# A nanobody against 8-oxo-dGTP diphosphatase

The target was the 8-oxo-dGTP diphosphatase of Candidatus Staskawiczbacteria: MEKKRNVSVLIPCRIQNKQVFVYLQKREKNRKVLPDHFGFFGGKIEERETPAQALEREIQEEMCFVPKGCEFLSKYDFIDWSSNVYFLEVNDNFEKEVKIMEGEYGKFFSEKEALSEPMLTDDNKDILRDLYVFLKKGNE

The starting binder was a nanobody (VHH): QVQLQESGGGLVQAGGSLRLSCAASGNTSIITVYGWYRQAPGKEREFVAGILGGATRYADSVKGRFTISRDNAKNTVYLQMNSLKPEDTAVYYCAAWNSTEGKEYWGQGTQVTVSS

A model of the two together, with the target as the first chain:
């Protein structure tokens, strides 16, 4: 049996004018995996951690932010890794509250911007499409 | 191609309970999001509840009274409706989405009537 990389990630989001905006990390150009790509904040689940524990640790380390009230969306199983995806609806002060400690910066994307972004992987776009449908249908 | 069939509707007294079922058939592996909607006579169809993986959402009017759930082994989504009120009277529709292709699927609806 092959061991897969297993991660927990957070998608901070806002819903404005019936559109969903998501906060993505710009990865460093010298990063080993997916350099110069946009991706989700989070990281590897360590031994003896639950996915939620790993999320809290990674987000505190990467953003100096406590993701209180985040909700589990789903677990996604890919060929080489799995991702435990959480989301959190954030307020207008969110960008002032975070301090980006990993990646070059964070940025909010509209749905159109994210789905058309060439430096965002197709797997991550599929996760975002699920989130958009779920949040938009739930706020209609 | 996906087909949805609702069941479990009927007449119930106020304060009572009903459980709706939505059986999904066809290529259900492409479906990631399910939901329940309702439409009362003369009104627009409105969101009731949605489910994706481990996440659920509810309209404010039903929160605390209704529960959406999913049994993947049976390809069935449920809506447990408790503490029913006359204003819950509507045709209830099951919906499903393939978010990657932007396709949506709807059932035919099941009538729920809550008498006072």
């Amino acid at each position: 049996m092959e061991k897969k990389r297993n991660v927990s990630v957070l998608i901070p989001c806002r819903i404005q004018n019936k559109q969903v905006f998501v906060y993505l990390q710009k990865r460093e150009k010298n990063r080993k995996v997916l350099p110069d790509h946009f991706g989700f904040f989070g990281g590897k689940i360590e031994e003896r951690e639950t996915p939620a524990q790993a999320l809290e640790r990674e987000i505190q380390e990467e953003m100096c932010f406590v993701p209180k009230g985040c909700e589990f969306l789903s677990k996604y199983d890919f060929i080489d890794w799995s991702s435990n995806v959480y989301f959190l609806e954030v307020n207008d002060n969110f960008e002032k509250e975070v301090k980006i400690m990993e990646g070059e910066y964070g940025k909010f994307f509209s749905e159109k911007e994210a789905l058309s972004e060439p430096m965002l992987t197709d797997d991550n776009k599929d996760i975002l499409r699920d989130l958009y449908v779920f949040l938009k249908k739930g706020n209609e | 191609q996906v087909q949805l069939q609702e069941s479990g509707g009927g007449l119930v007294q106020a304060g009572g309970s009903l459980r709706l079922s939505c059986a999904a058939s066809g290529n259900t592996s492409i479906i990631t999001v399910y939901g329940w909607y309702r439409q009362a006579p003369g009104k627009e169809r409105e969101f009731v509840a949605g489910i994706l993986g481990g996440a659920t959402r509810y309209a404010d009017s039903v929160k605390g009274r209704f529960t959406i759930s999913r049994d993947n082994a049976k390809n069935t989504v449920y809506l447990q409706m408790n503490s029913l009120k006359p204003e819950d009277t509507a045709v209830y529709y099951c919906a499903a989405w393939n978010s990657t292709e932007g396709k949506e699927y709807w059932g035919q609806g099941t009538q729920v009537t809550v008498s006072s």

The site combined target strand residues, chiefly E71 to Y76, F87 and E89, with a helical stretch from D126 to G138. Its hydrophobic side chains, L73, F87, V133 and F134, lay among charged ones, including the acidic E71, D126 and D130. All three binder CDR loops reached the site, and binder framework residue F47 rested against target K137 and G138. Numbering is sequential along each chain and follows no antibody scheme.

All structures and outcomes here were computed predictions, and binding was never measured. Each design added mutations to the parent sequence, the best binder sequence so far, which was replaced only when a design surpassed it.

## CDR1 and CDR2 across the helix and strand

The first design was T32→D + V33→L, in CDR1. T32 had hydrogen-bonded to target D130, while V33 lay against target V133 and F134. The design was predicted to bind far more weakly and could not be placed reliably on the target. Repulsion between the new aspartate and D130 was a plausible cause, although the larger leucine may also have fitted poorly.

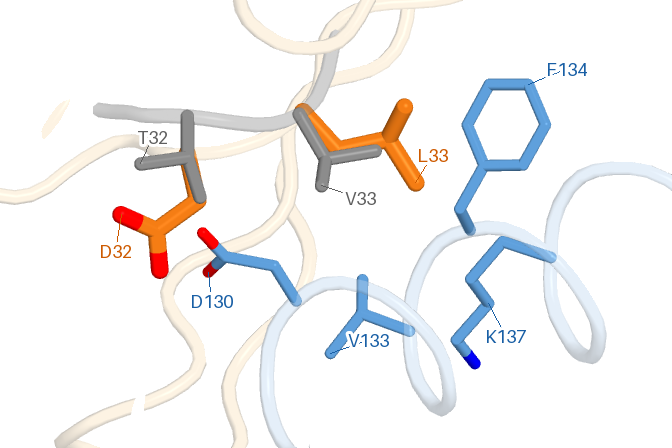
T32→D + V33→L near target D130, V133 and F134, with old side chains in gray, new ones in orange and target residues in blue. Only one of the repeated predictions is pictured each time, with dashes for its possible hydrogen bonds; the text goes by what most predictions agree on, which may be fewer bonds.

G53→N + R57→Y changed CDR2, where G53 had grazed target L73 and S74, and R57 had formed a salt bridge with target E71 while leaning on F87 and F134. The modelled interface deteriorated sharply, leaving no dependable binding geometry. Tyrosine could not supply arginine's charge, and asparagine may have crowded the strand.

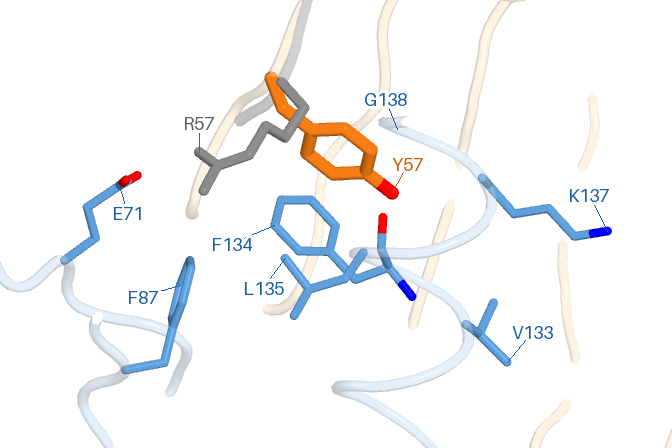
R57→Y, overlaid on the parent's pose, with target E71, F87 and F134.

In L52→Y + S99→M, the original leucine had nestled among target L73, D130 and F134. The serine, in CDR3, had hydrogen-bonded to D130 and touched R129 and V133. This was a much poorer predicted binder, with an uncertain position on the target. Both replacements were probably too bulky, and methionine also lacked serine's hydroxyl.

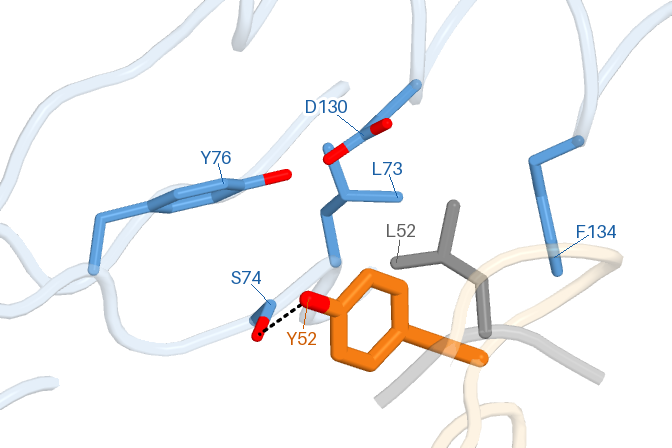
L52→Y among target L73, Y76, D130 and F134.

L52→D + G54→S altered the same leucine along with G54, whose backbone had hydrogen-bonded to that of target L73. The design was expected to be a far weaker binder, and no convincing complex emerged. Burying a carboxylate between hydrophobic residues and beside target D130 would be costly, which made the aspartate the likelier cause.

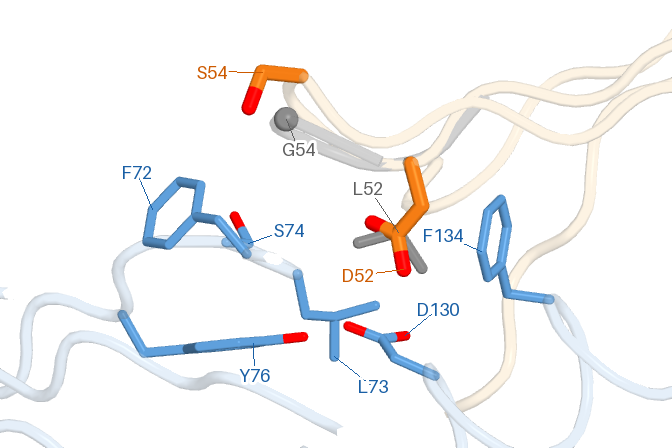
L52→D + G54→S, superimposed on the parent's pose, near target L73, D130 and F134.

T32→I + R57→H replaced the binder's polar partners for target D130 and E71. It was predicted to bind much worse, and its contacts could not be assigned with confidence. Isoleucine offered no side-chain hydrogen bond, and histidine, shorter than arginine and mostly neutral, probably could not maintain the salt bridge.

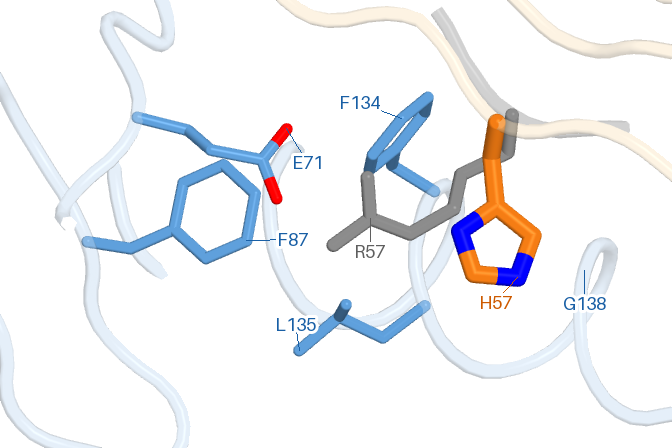
R57→H beside target E71, F87 and F134.

Next came T32→Q + E104→D. T32 had bonded to target D130, whereas E104, in CDR3, had only brushed target K137. The modelled interface was about as good as before, and the parent sequence was retained. Q32 lay against D130 without the hydrogen bond, D104 made no lasting contact, and binder S99 lost its contact with target V133. Threonine's particular hydrogen bond therefore seemed dispensable.

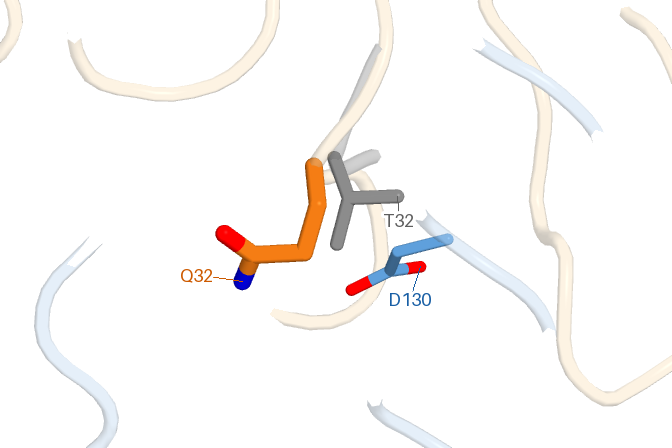
T32→Q next to target D130.

## CDR3 on the helix, alongside CDR2

G53→A + S99→Q enlarged both the glycine that skimmed target L73 and S74 and the serine bonded to target D130. The result was a far poorer predicted binder. A53 pressed on S74, but the backbone hydrogen bond between binder G54 and target L73 disappeared, and Q99 kept only a faint contact with target R129. The added methyl may have displaced CDR2, while glutamine was probably too long for the serine's niche.

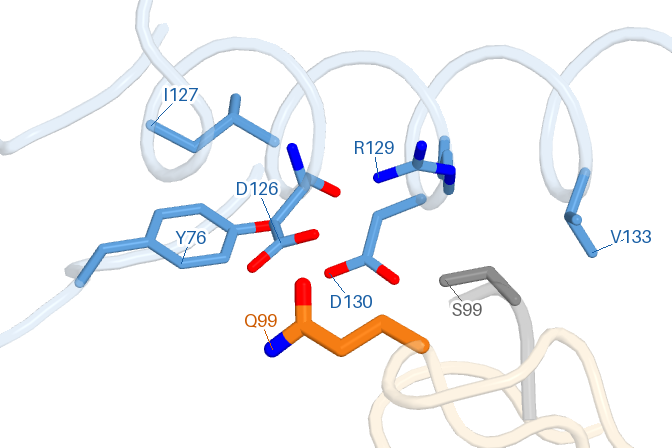
S99→Q with target R129, D130 and V133.

R57→S + W97→D exchanged the arginine that spanned target E71, F87 and F134 and the tryptophan that covered target V133 and K137. Predicted binding was much weaker, with no trustworthy placement of the nanobody. Both mutations removed broad packing surfaces, and either could have accounted for the loss.

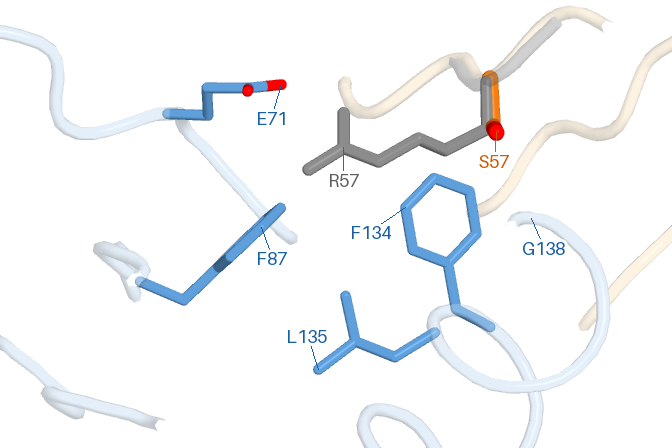
R57→S near target E71, F87 and F134.

G50→N + L52→P paired a glycine at the fringe of target F134 with the leucine seated against L73, D130 and F134. The modelled interface deteriorated greatly, and the nanobody's orientation became uncertain. Proline lacked leucine's reach and may have distorted the loop, while asparagine may have found little room.

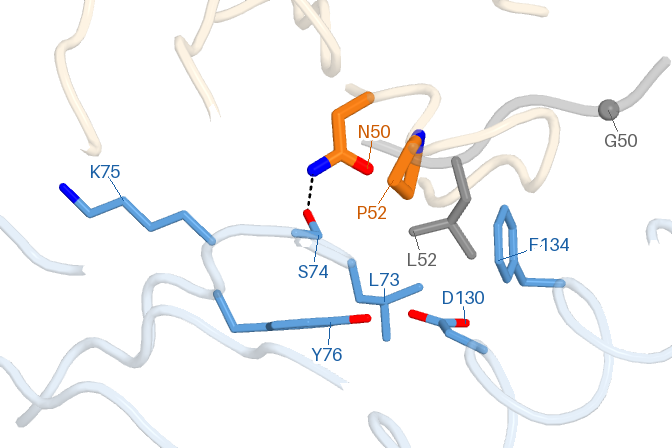
G50→N + L52→P beside target L73, D130 and F134.

S99→T + T100→R changed neighbours in CDR3. S99 had bonded to target D130, while T100 had scarcely reached target D126 and R129. This design was predicted to bind more tightly and became the parent sequence. T99 preserved the hydrogen bond and packed against R129, D130 and V133, and R100 formed a salt bridge with D126. The new charge pair was the likeliest source of the gain, though neither mutation was tested alone.

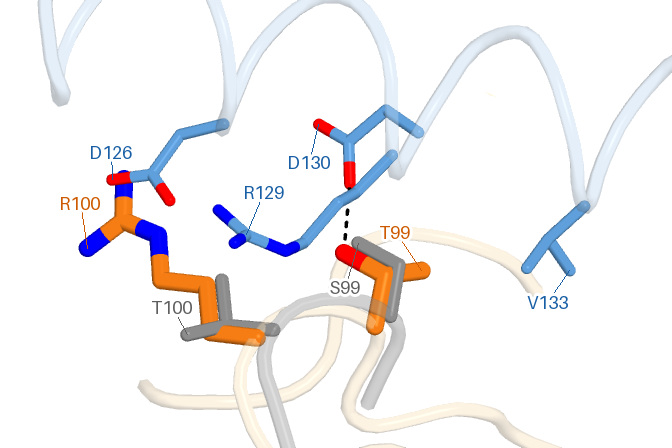
S99→T + T100→R with target D126, R129, D130 and V133.

## CDR2 at the strand edge and the contacts flanking it

I51→L + G53→V involved residues that had made only glancing contacts, I51 with target F134 and G53 with target L73 and S74. The design was predicted to bind worse than its new parent. L51 remained peripheral, and V53 settled against S74. These contacts did not explain the decline, but the loop may have needed glycine's backbone freedom.

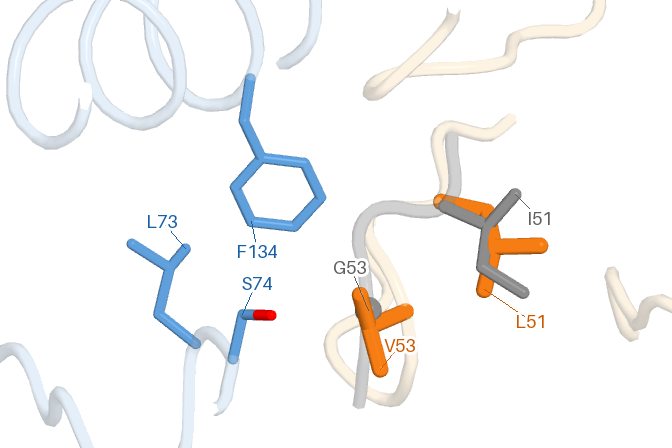
I51→L + G53→V near target L73, S74 and F134.

Before A55→V + R100→V, the parent's alanine had touched target L73 and F134 and shared a backbone hydrogen bond with L73, while its arginine had paired with target D126. The design was expected to be a much weaker binder. V55 touched L73, F87 and F134 without the backbone bond, and V100 met D126 with no charge to offer. Hydrophobic contact apparently did not repay the loss of these polar interactions.

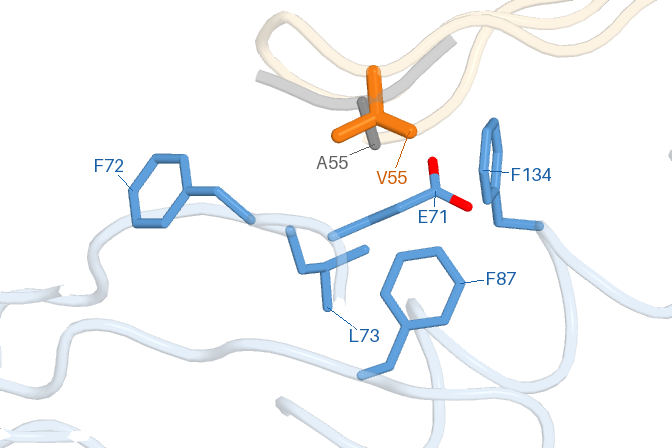
A55→V among target L73, F87 and F134.

T32→N + T99→S replaced threonines that had each hydrogen-bonded to target D130. Predicted binding was essentially unchanged, so the parent sequence stood. N32 and S99 both kept their bonds to D130, while binder V33 gained contact with that residue and binder A55 with target F87. Small hydrogen-bond donors seemed largely interchangeable here, which also pointed to R100 as the source of the earlier gain.

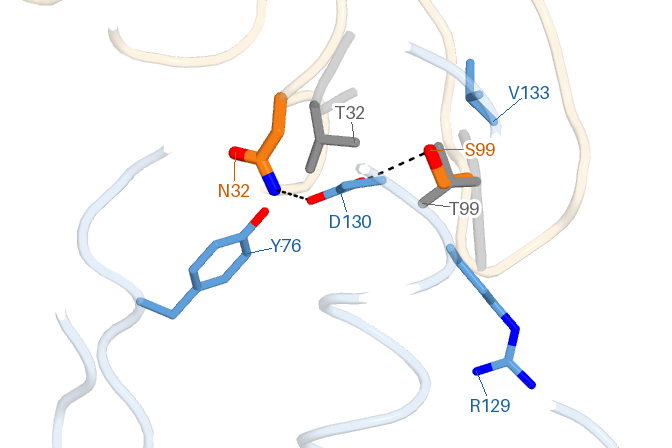
T32→N + T99→S around target D130, with Y76, R129 and V133.

L52→F + R57→M followed. In this parent, L52 lay against target L73, D130 and F134, and R57 against F134 and L135. The modelled interface deteriorated severely. F52 additionally reached target S74 and Y76, and M57 reached G138, but binder T32 lost its hydrogen bond to D130. The ring may have pushed its neighbours out of place despite touching more of the target, and methionine removed a positive charge near an acidic patch.

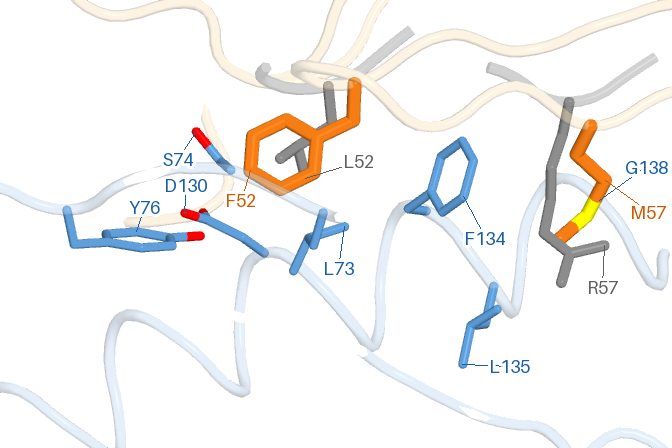
L52→F + R57→M with target Y76, D130, F134 and L135.

In G53→L + T56→Y, the glycine had skirted target L73 and S74, and the threonine had lightly met target F134. This was a poorer predicted binder. Neither larger side chain found a firm seat, with L53 still at the margin of the strand and Y56 only grazing target E71 and F134. The contacts gave no clear reason, though the loss of glycine was again a candidate.

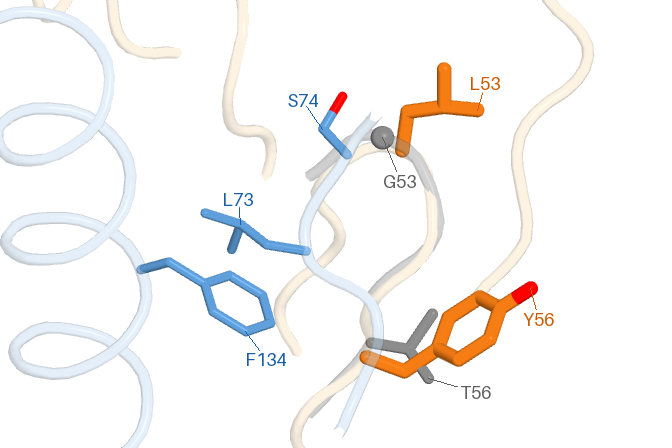
G53→L + T56→Y beside target L73, S74 and F134.

## The helix aspartates and the neighbouring strand

T32→R + G54→E changed the threonine bonded to target D130 and the glycine paired with the backbone of target L73. The modelled interface improved, and both mutations entered the parent sequence. R32 formed a salt bridge with D130 and lay against target Y76, while E54 kept the backbone bond and touched target F72.

Elsewhere, binder R57 gained a salt bridge with target E89, binder A55 reached target F87, and binder V33 shifted from target V133 to D130. Binder R100 packed less closely on target D126 but kept its salt bridge. Arginine's charge and reach plausibly suited D130, although glutamate or the wider adjustments could have contributed.

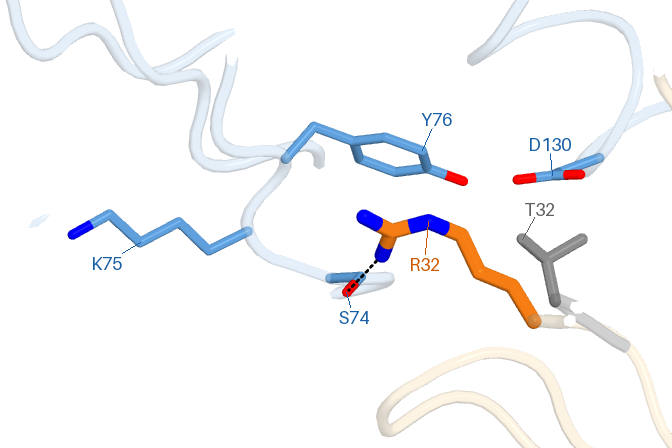
T32→R near target Y76 and D130.

R32→G + L52→N replaced that arginine, with its contacts to target Y76 and D130, and the leucine between target L73, D130 and F134. The design was predicted to bind far worse. G32 hardly reached D130, while N52 still touched L73 and F134 and hydrogen-bonded to the L73 backbone. Among other shifts, binder V33 left target F134 and binder R57 lost a salt bridge with target E71. The new hydrogen bond presumably could not offset the lost charge pairing and a polar group in a hydrophobic seat.

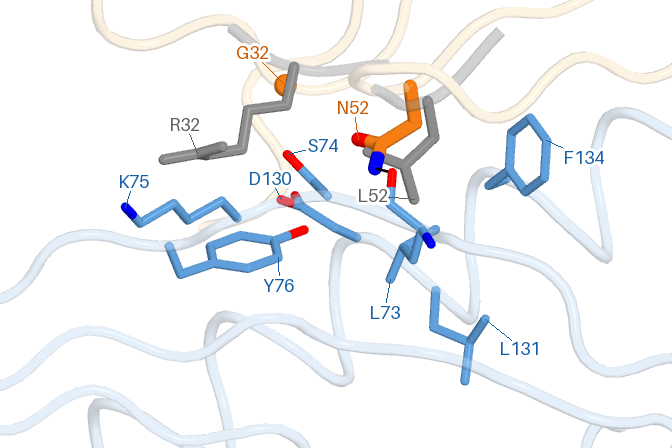
R32→G + L52→N with target L73, Y76, D130 and F134.

G53→A + R100→S altered the glycine bordering target L73 and S74 and the arginine paired with target D126. It was expected to be a weaker binder than its parent. A53 added no firm contact, and S100 only brushed target R129. Binder R32 slipped off target Y76, and binder V33 traded target D130 and F134 for V133. Losing the D126 salt bridge was a likely cause, with a possible further cost from replacing glycine.

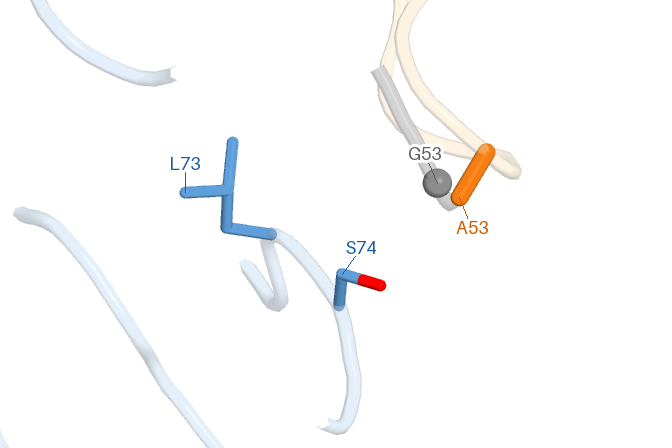
G53→A beside target L73 and S74.

## The interface as a whole

The best design overall carried T32→R + G54→E + S99→T + T100→R. It was a far better predicted binder than the starting nanobody, and its interface was modelled with confidence.

Its sequence was: QVQLQESGGGLVQAGGSLRLSCAASGNTSIIRVYGWYRQAPGKEREFVAGILGEATRYADSVKGRFTISRDNAKNTVYLQMNSLKPEDTAVYYCAAWNTREGKEYWGQGTQVTVSS

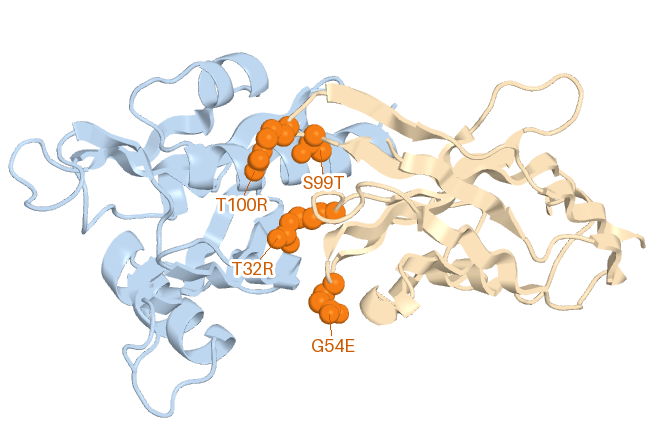
The whole final complex, with the target in pale blue, the binder in pale orange and the side chains that differ from the start as orange spheres.

The predictions favored a closely fitted hydrophobic centre, with binder V33, L52 and A55 gathered around target F134, and binder W97 and F47 along the helix. Leucine suited position 52, since every design with an aromatic, polar, acidic or proline replacement fared far worse. Mutations always came in pairs, however, so preferences at single positions remained inferences.

Around that centre, the predictions favored arginines facing the target's acids: binder R32 for D130, R100 for D126, and R57 for E71 and E89. Position 32 also tolerated neutral polar side chains, and position 99 did best with a small hydroxyl-bearing residue, serine or threonine. At the strand, the preferred CDR2 kept glycine at 53 and its backbone hydrogen bonding to target L73, which glutamate at 54 allowed. The changes to avoid, by these predictions, were any side chain at 53, a long one at 99, an acid facing target D130, and the loss of binder L52, R57 or R100.